Researcher: The target is a eukaryotic DUF2470 domain-containing protein, possibly just one domain of it, and the binder is a nanobody.

Target sequence: MSDQQEAVKQRIMKHMNEDHADSLSAYLQHYHGLSTGEIKQAQLTDLSDEGMYITPDTAAGHSYLVKFTPPLQNLEGIRPRVIAMAKEAQEGIKG

Starting nanobody: QVQLQESGGGLVQAGGSLRLSCAASGRTSSISTMAWFRQTPGKEREFVAAIDWIFESTLYADSVKGRLTISRGNAKNTVSLQMNVLKPDDTAVYYCAALSFLSPDGYDYWGQGTQVTVSS

Where is the site?

Modeller: It spans the target's helical stretches around Arg11 and Arg79, plus loop residues His20, Leu75 and Glu76. Numbering is sequential along each chain, without an antibody scheme. Both the structures and the binding changes are computed, not measured. Each variant is compared with the incumbent, the best design so far.

Researcher: What do L99A and L102N do together in CDR3?

Modeller: They are predicted to weaken binding sharply. The binder's Leu99 rests against target Arg79, and its Leu102 against Met16, His20, Val82 and Ile83. The variant has no reliable pose. Lost hydrophobic contact is a plausible cause, but either substitution could be responsible.

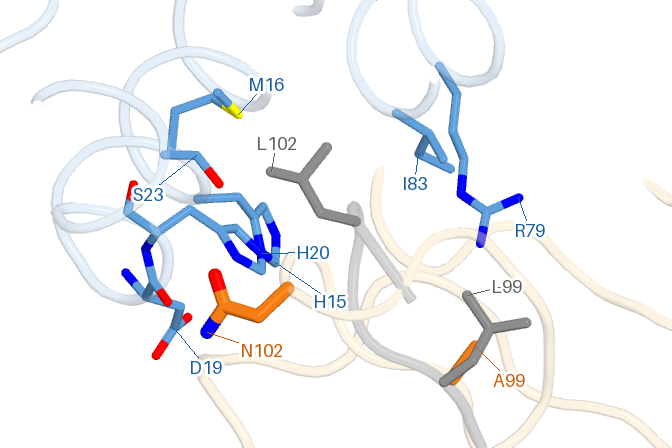
L99A and L102N, overlaid on the earlier pose, with old side chains gray, new ones orange and target residues, including Met16, Arg79 and Ile83, blue. Throughout, dashed lines are the polar contacts of just the one model drawn; a bond that most other predictions lack is treated as absent in the text.

Researcher: And L102Y alone?

Modeller: The predicted effect is strongly negative. No trustworthy pose emerges, so I can only infer that tyrosine's long, rigid side chain fits poorly where leucine nestles against the target's Met16 and Val82.

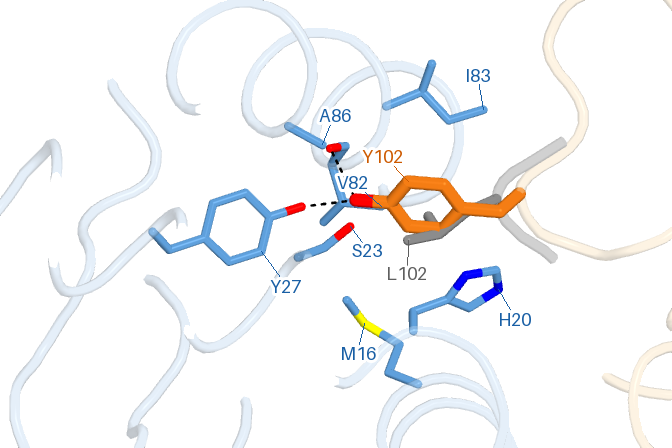
L102Y with target Met16, His20, Val82 and Ile83.

Researcher: What about S103D next door?

Modeller: It is predicted to diminish binding greatly. The binder's Ser103 makes a backbone hydrogen bond to target Arg79. An acid beside an arginine sounds attractive, but the variant's placement is uncertain and no salt bridge can be claimed.

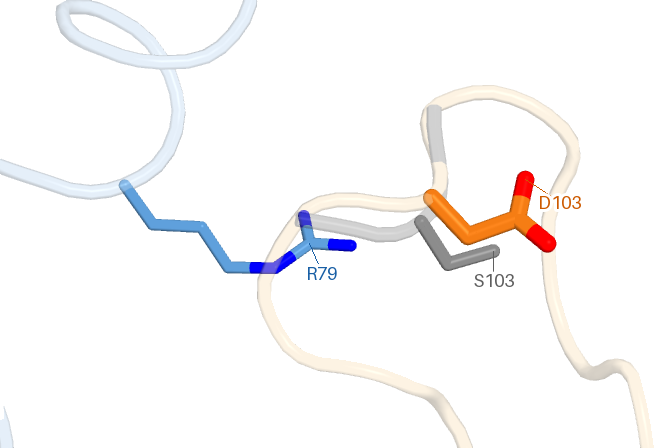
S103D with target Arg79.

Researcher: How does S103Y fare?

Modeller: The predicted effect is large and negative, without a dependable pose. A bulky ring may disturb the loop shape that supports serine's backbone bond.

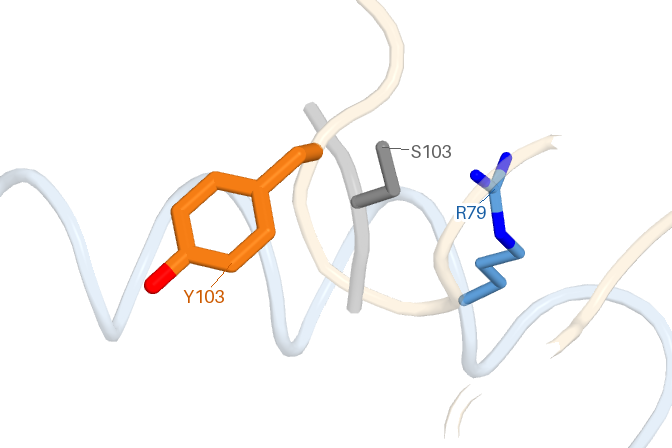
S103Y beside target Arg79.

Researcher: And S103E?

Modeller: It is predicted to weaken binding, though less severely. Its pose is also unresolved, so contacts cannot explain why glutamate costs less than aspartate.

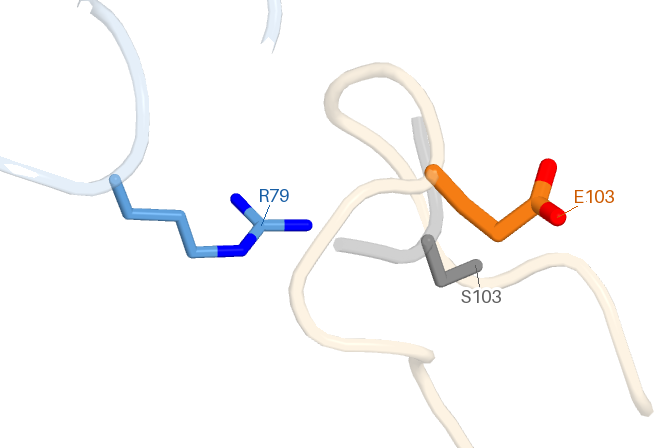
S103E and target Arg79.

Researcher: What happens with S32N in CDR1 and I54L in CDR2?

Modeller: The pair is predicted to diminish binding markedly. The binder's Ser32 only grazes target His15, while Ile54 lies against Ile12 and His15 and makes a backbone hydrogen bond to Arg11. Leucine branches farther from the backbone and may fit differently, but the pose is unreliable and the two effects are inseparable.

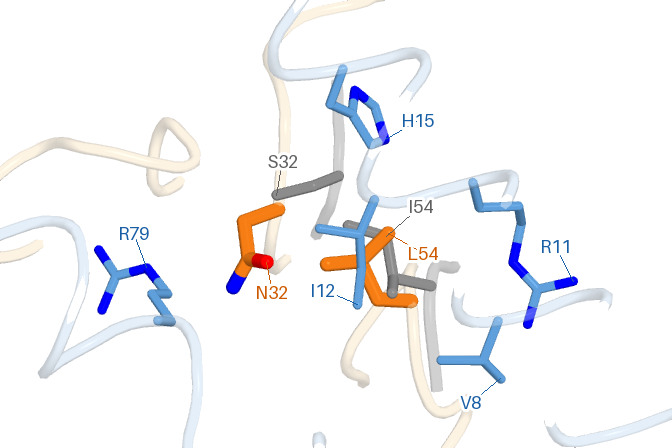
S32N and I54L with target Arg11, Ile12, His15 and Arg79.

Researcher: What does F101L do in CDR3?

Modeller: It is predicted to weaken binding substantially. The binder's Phe101 contacts target Ile12, His15, Met16 and Arg79, with a backbone hydrogen bond to that arginine. Leucine yields no convincing pose, perhaps because it cannot fill the ring's space.

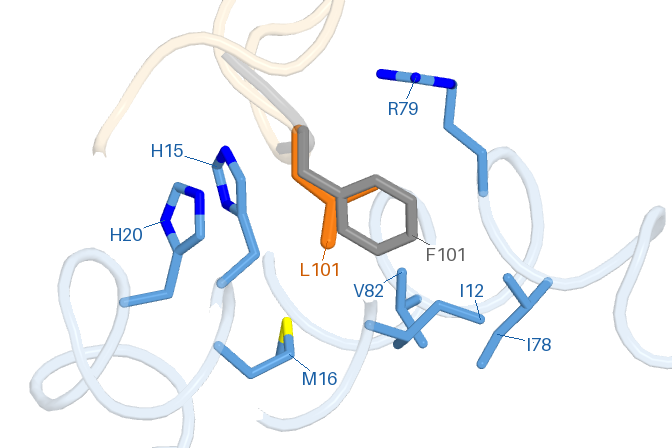
F101L among target Ile12, His15, Met16 and Arg79.

Researcher: How about W53Y in CDR2?

Modeller: It is predicted to strengthen binding greatly, and this variant becomes the incumbent. Tryptophan and tyrosine both make a backbone hydrogen bond to target Arg11, so the contacts leave the gain unexplained.

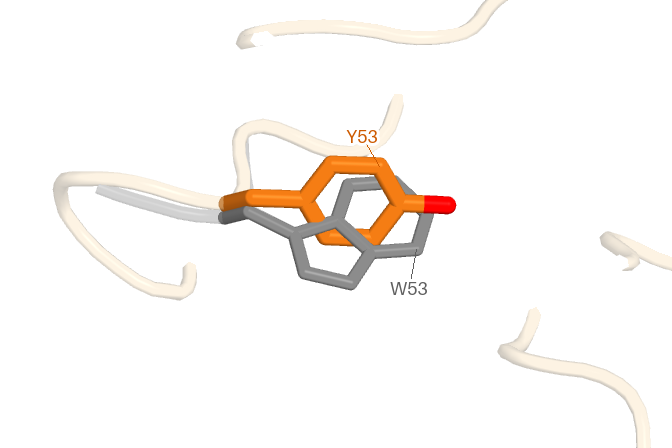
W53Y, with no target residue close enough to be drawn.

Researcher: And I54V on that background?

Modeller: The predicted effect is positive, so Val54 joins Tyr53 in the incumbent. Valine keeps the backbone bond to target Arg11 and the packing on Ile12, though here it loses His15. Meanwhile, the binder's Leu102 gains a backbone hydrogen bond to target His20. The shorter side chain may let the nanobody settle better.

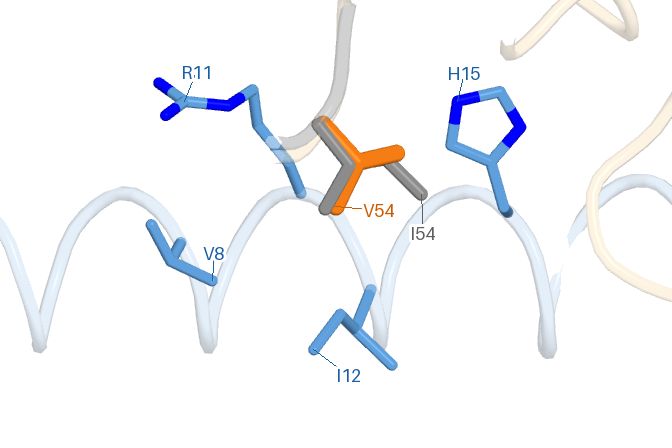
I54V with target Val8, Arg11, Ile12 and His15.

Researcher: What comes of L102I?

Modeller: Binding is predicted to weaken considerably. Isoleucine keeps leucine's partners, but the bonding around target Arg79 changes. It gains a hydrogen bond from the binder's Ser32 and a salt bridge from Asp52, and loses the backbone bond from Ser103. Branching next to the backbone may shift CDR3 in a way the added bonds cannot offset.

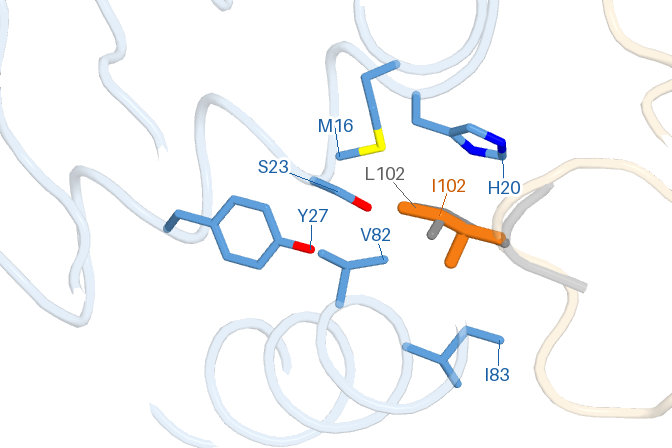
L102I with target Met16, His20, Val82 and Ile83.

Researcher: And V54D?

Modeller: The predicted effect is heavily negative. Aspartate keeps the backbone bond to target Arg11 and adds a hydrogen bond to His15, but gives up packing on Ile12. The binder's Leu102 also loses its bond to His20. A charge is probably costly against this partly hydrophobic surface.

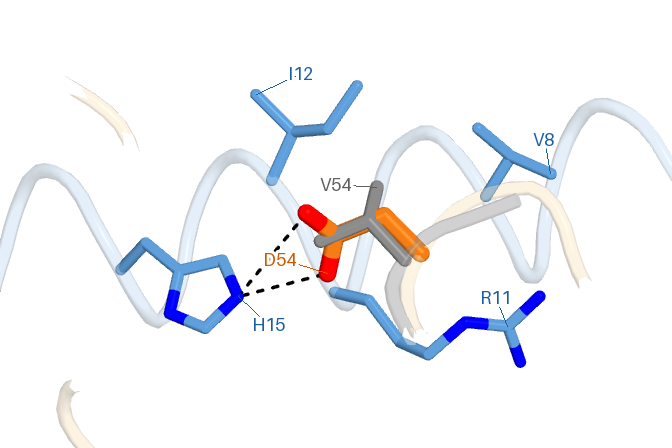
V54D near target Arg11, Ile12 and His15.

Researcher: What about I31F with T33N in CDR1?

Modeller: Together they are predicted to boost binding, and both enter the incumbent. Binder position 31 only brushes target His15, and 33 has no stable contact, before or after. Their neighbours change: Ser29 gains a hydrogen bond to target Asp19, Ser30 gains a backbone bond to His15, and Ser32 packs against His15. Ser30 stops packing on Asp19, and Arg27 loses a hydrogen bond to the backbone of target Glu18. This suggests a reshaped loop, though neither substitution can be credited alone.

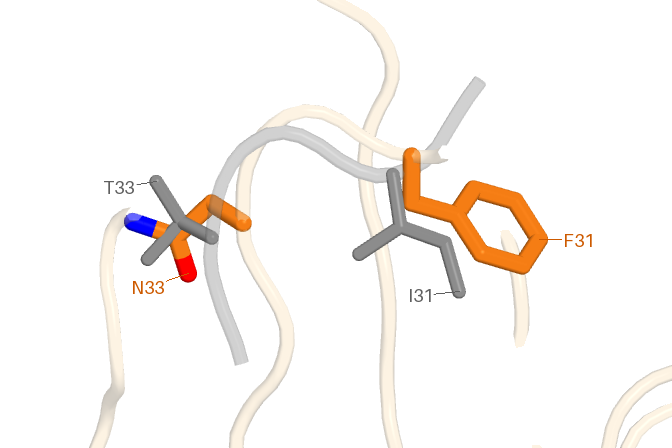
I31F and T33N, with no target residue near enough to be drawn.

Researcher: How does F101L fare in this incumbent?

Modeller: It is again predicted to diminish binding sharply. This time there is a pose: leucine retains phenylalanine's other contacts but misses target Ile78, which the ring now reaches. That supports a need to fill this space.

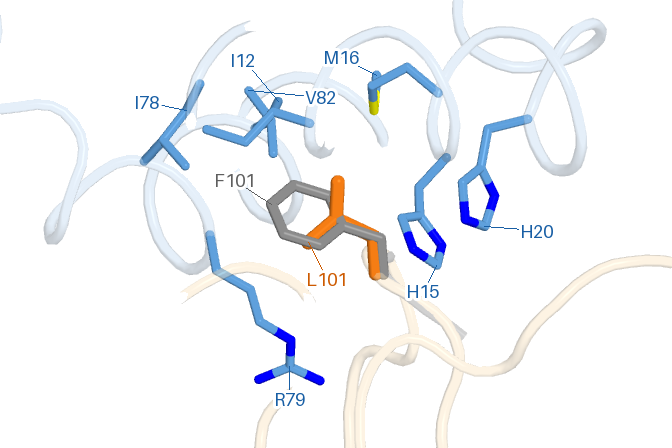
F101L with target Ile12, Met16, Ile78 and Arg79.

Researcher: And F31L with S103F?

Modeller: A large negative effect is predicted. Binder position 31 still just skims target His15, and 103 keeps its backbone bond to Arg79. Ser30 regains packing on Asp19, while Val54 loses the His15 contact it has in the incumbent. Bulk at 103 is suspect, given S103Y, but F31L may contribute.

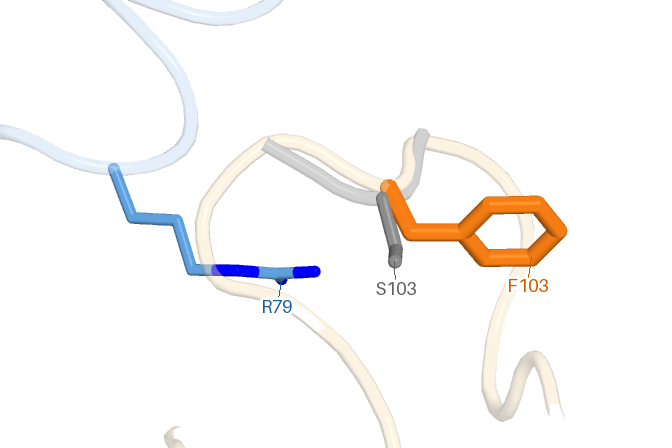
S103F next to target Arg79.

Researcher: What do S29G and S103D do together?

Modeller: They are predicted to weaken binding. Glycine lacks the hydroxyl of the binder's Ser29, and the hydrogen bond to target Asp19 gives way to glancing contact with Glu18 and Asp19. Asp103 keeps the backbone bond to Arg79 without adding a salt bridge. Either substitution could account for the loss.

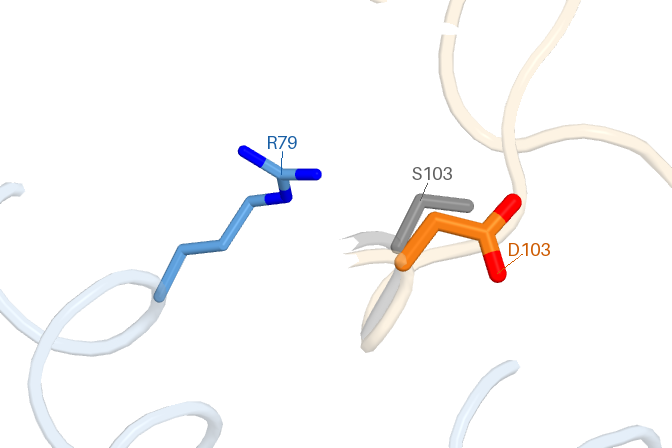
S103D alongside target Arg79.

Researcher: What about F55L in CDR2?

Modeller: It is predicted to diminish binding steeply. The binder's Phe55 covers target Val8, Leu75 and Glu76, whereas leucine hardly reaches Val8 and Glu76 and misses Leu75. The binder's Ser32 and Phe101 also lose their packing on His15, so the ring may steady the wider interface.

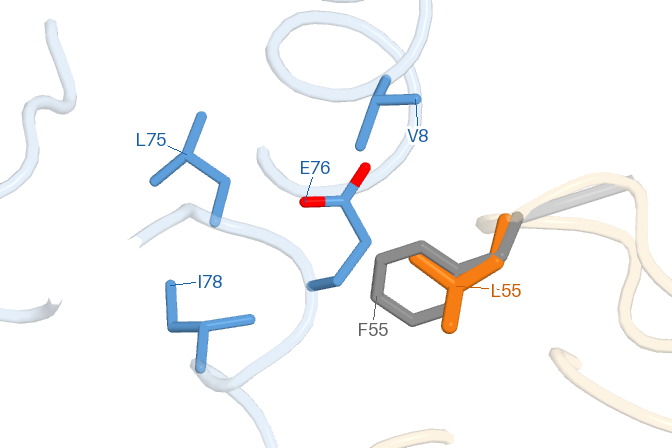
F55L with target Val8, Leu75, Glu76 and Ile78.

Researcher: And L102N by itself?

Modeller: The predicted effect is strongly negative, with no credible pose. A polar amide is probably a poor replacement for leucine against target Met16, Val82 and Ile83. This substitution could suffice to explain the earlier result with L99A, whose own effect remains unknown.

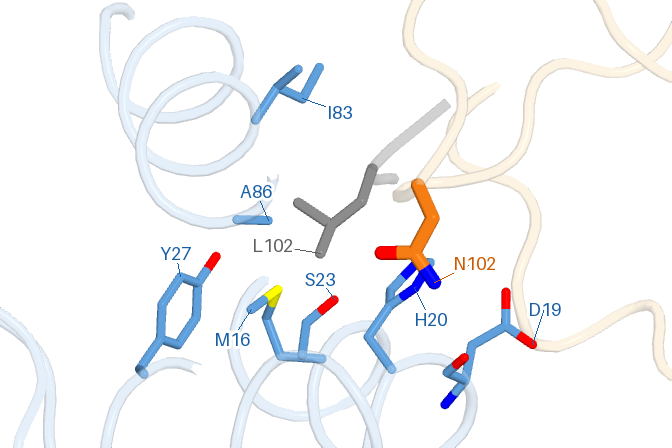
L102N overlaid on the earlier pose, with target Met16, His20 and Ile83.

Researcher: Which design is best overall?

Modeller: The one carrying I31F, T33N, W53Y and I54V. It is predicted to bind much more strongly than the start, and its interface is modelled with confidence.

Final nanobody: QVQLQESGGGLVQAGGSLRLSCAASGRTSSFSNMAWFRQTPGKEREFVAAIDYVFESTLYADSVKGRLTISRGNAKNTVSLQMNVLKPDDTAVYYCAALSFLSPDGYDYWGQGTQVTVSS

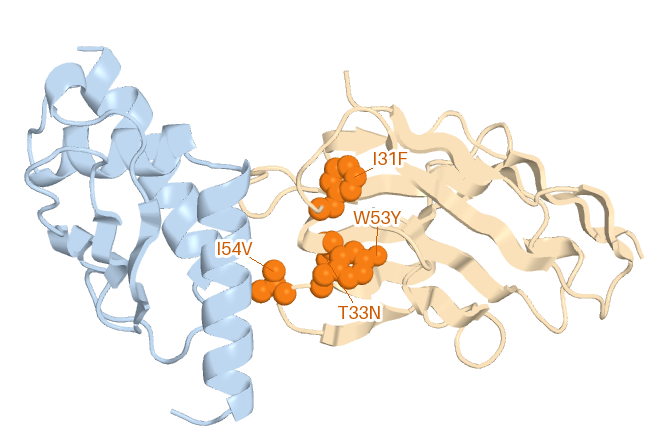
The final complex, with the target pale blue, the binder pale orange and side chains that differ from the start as orange spheres.

Researcher: So what does this target want from a binder?

Modeller: The predictions favor closely fitted hydrophobic side chains: binder Phe55 over target Val8 and Leu75, Phe101 against Ile12, Met16 and Ile78, and Leu102 against Met16, Val82 and Ile83. They prefer small, nonpolar valine at binder position 54, tyrosine over tryptophan at 53, and serine at 103, all making backbone bonds to the target's Arg11 or Arg79.

Around that core, binder Leu99 rests on target Arg79, Glu56 forms a salt bridge with Arg11, and Arg27 forms one with Asp19. The Phe31 and Asn33 pair is favored, apparently because it helps the CDR1 serines meet target His15 and Asp19.

The predictions argue against trading the rings at 55 or 101 for leucine, making 102 polar, bulkier or differently branched, placing an acid at 54 or 103, and putting a ring at 103.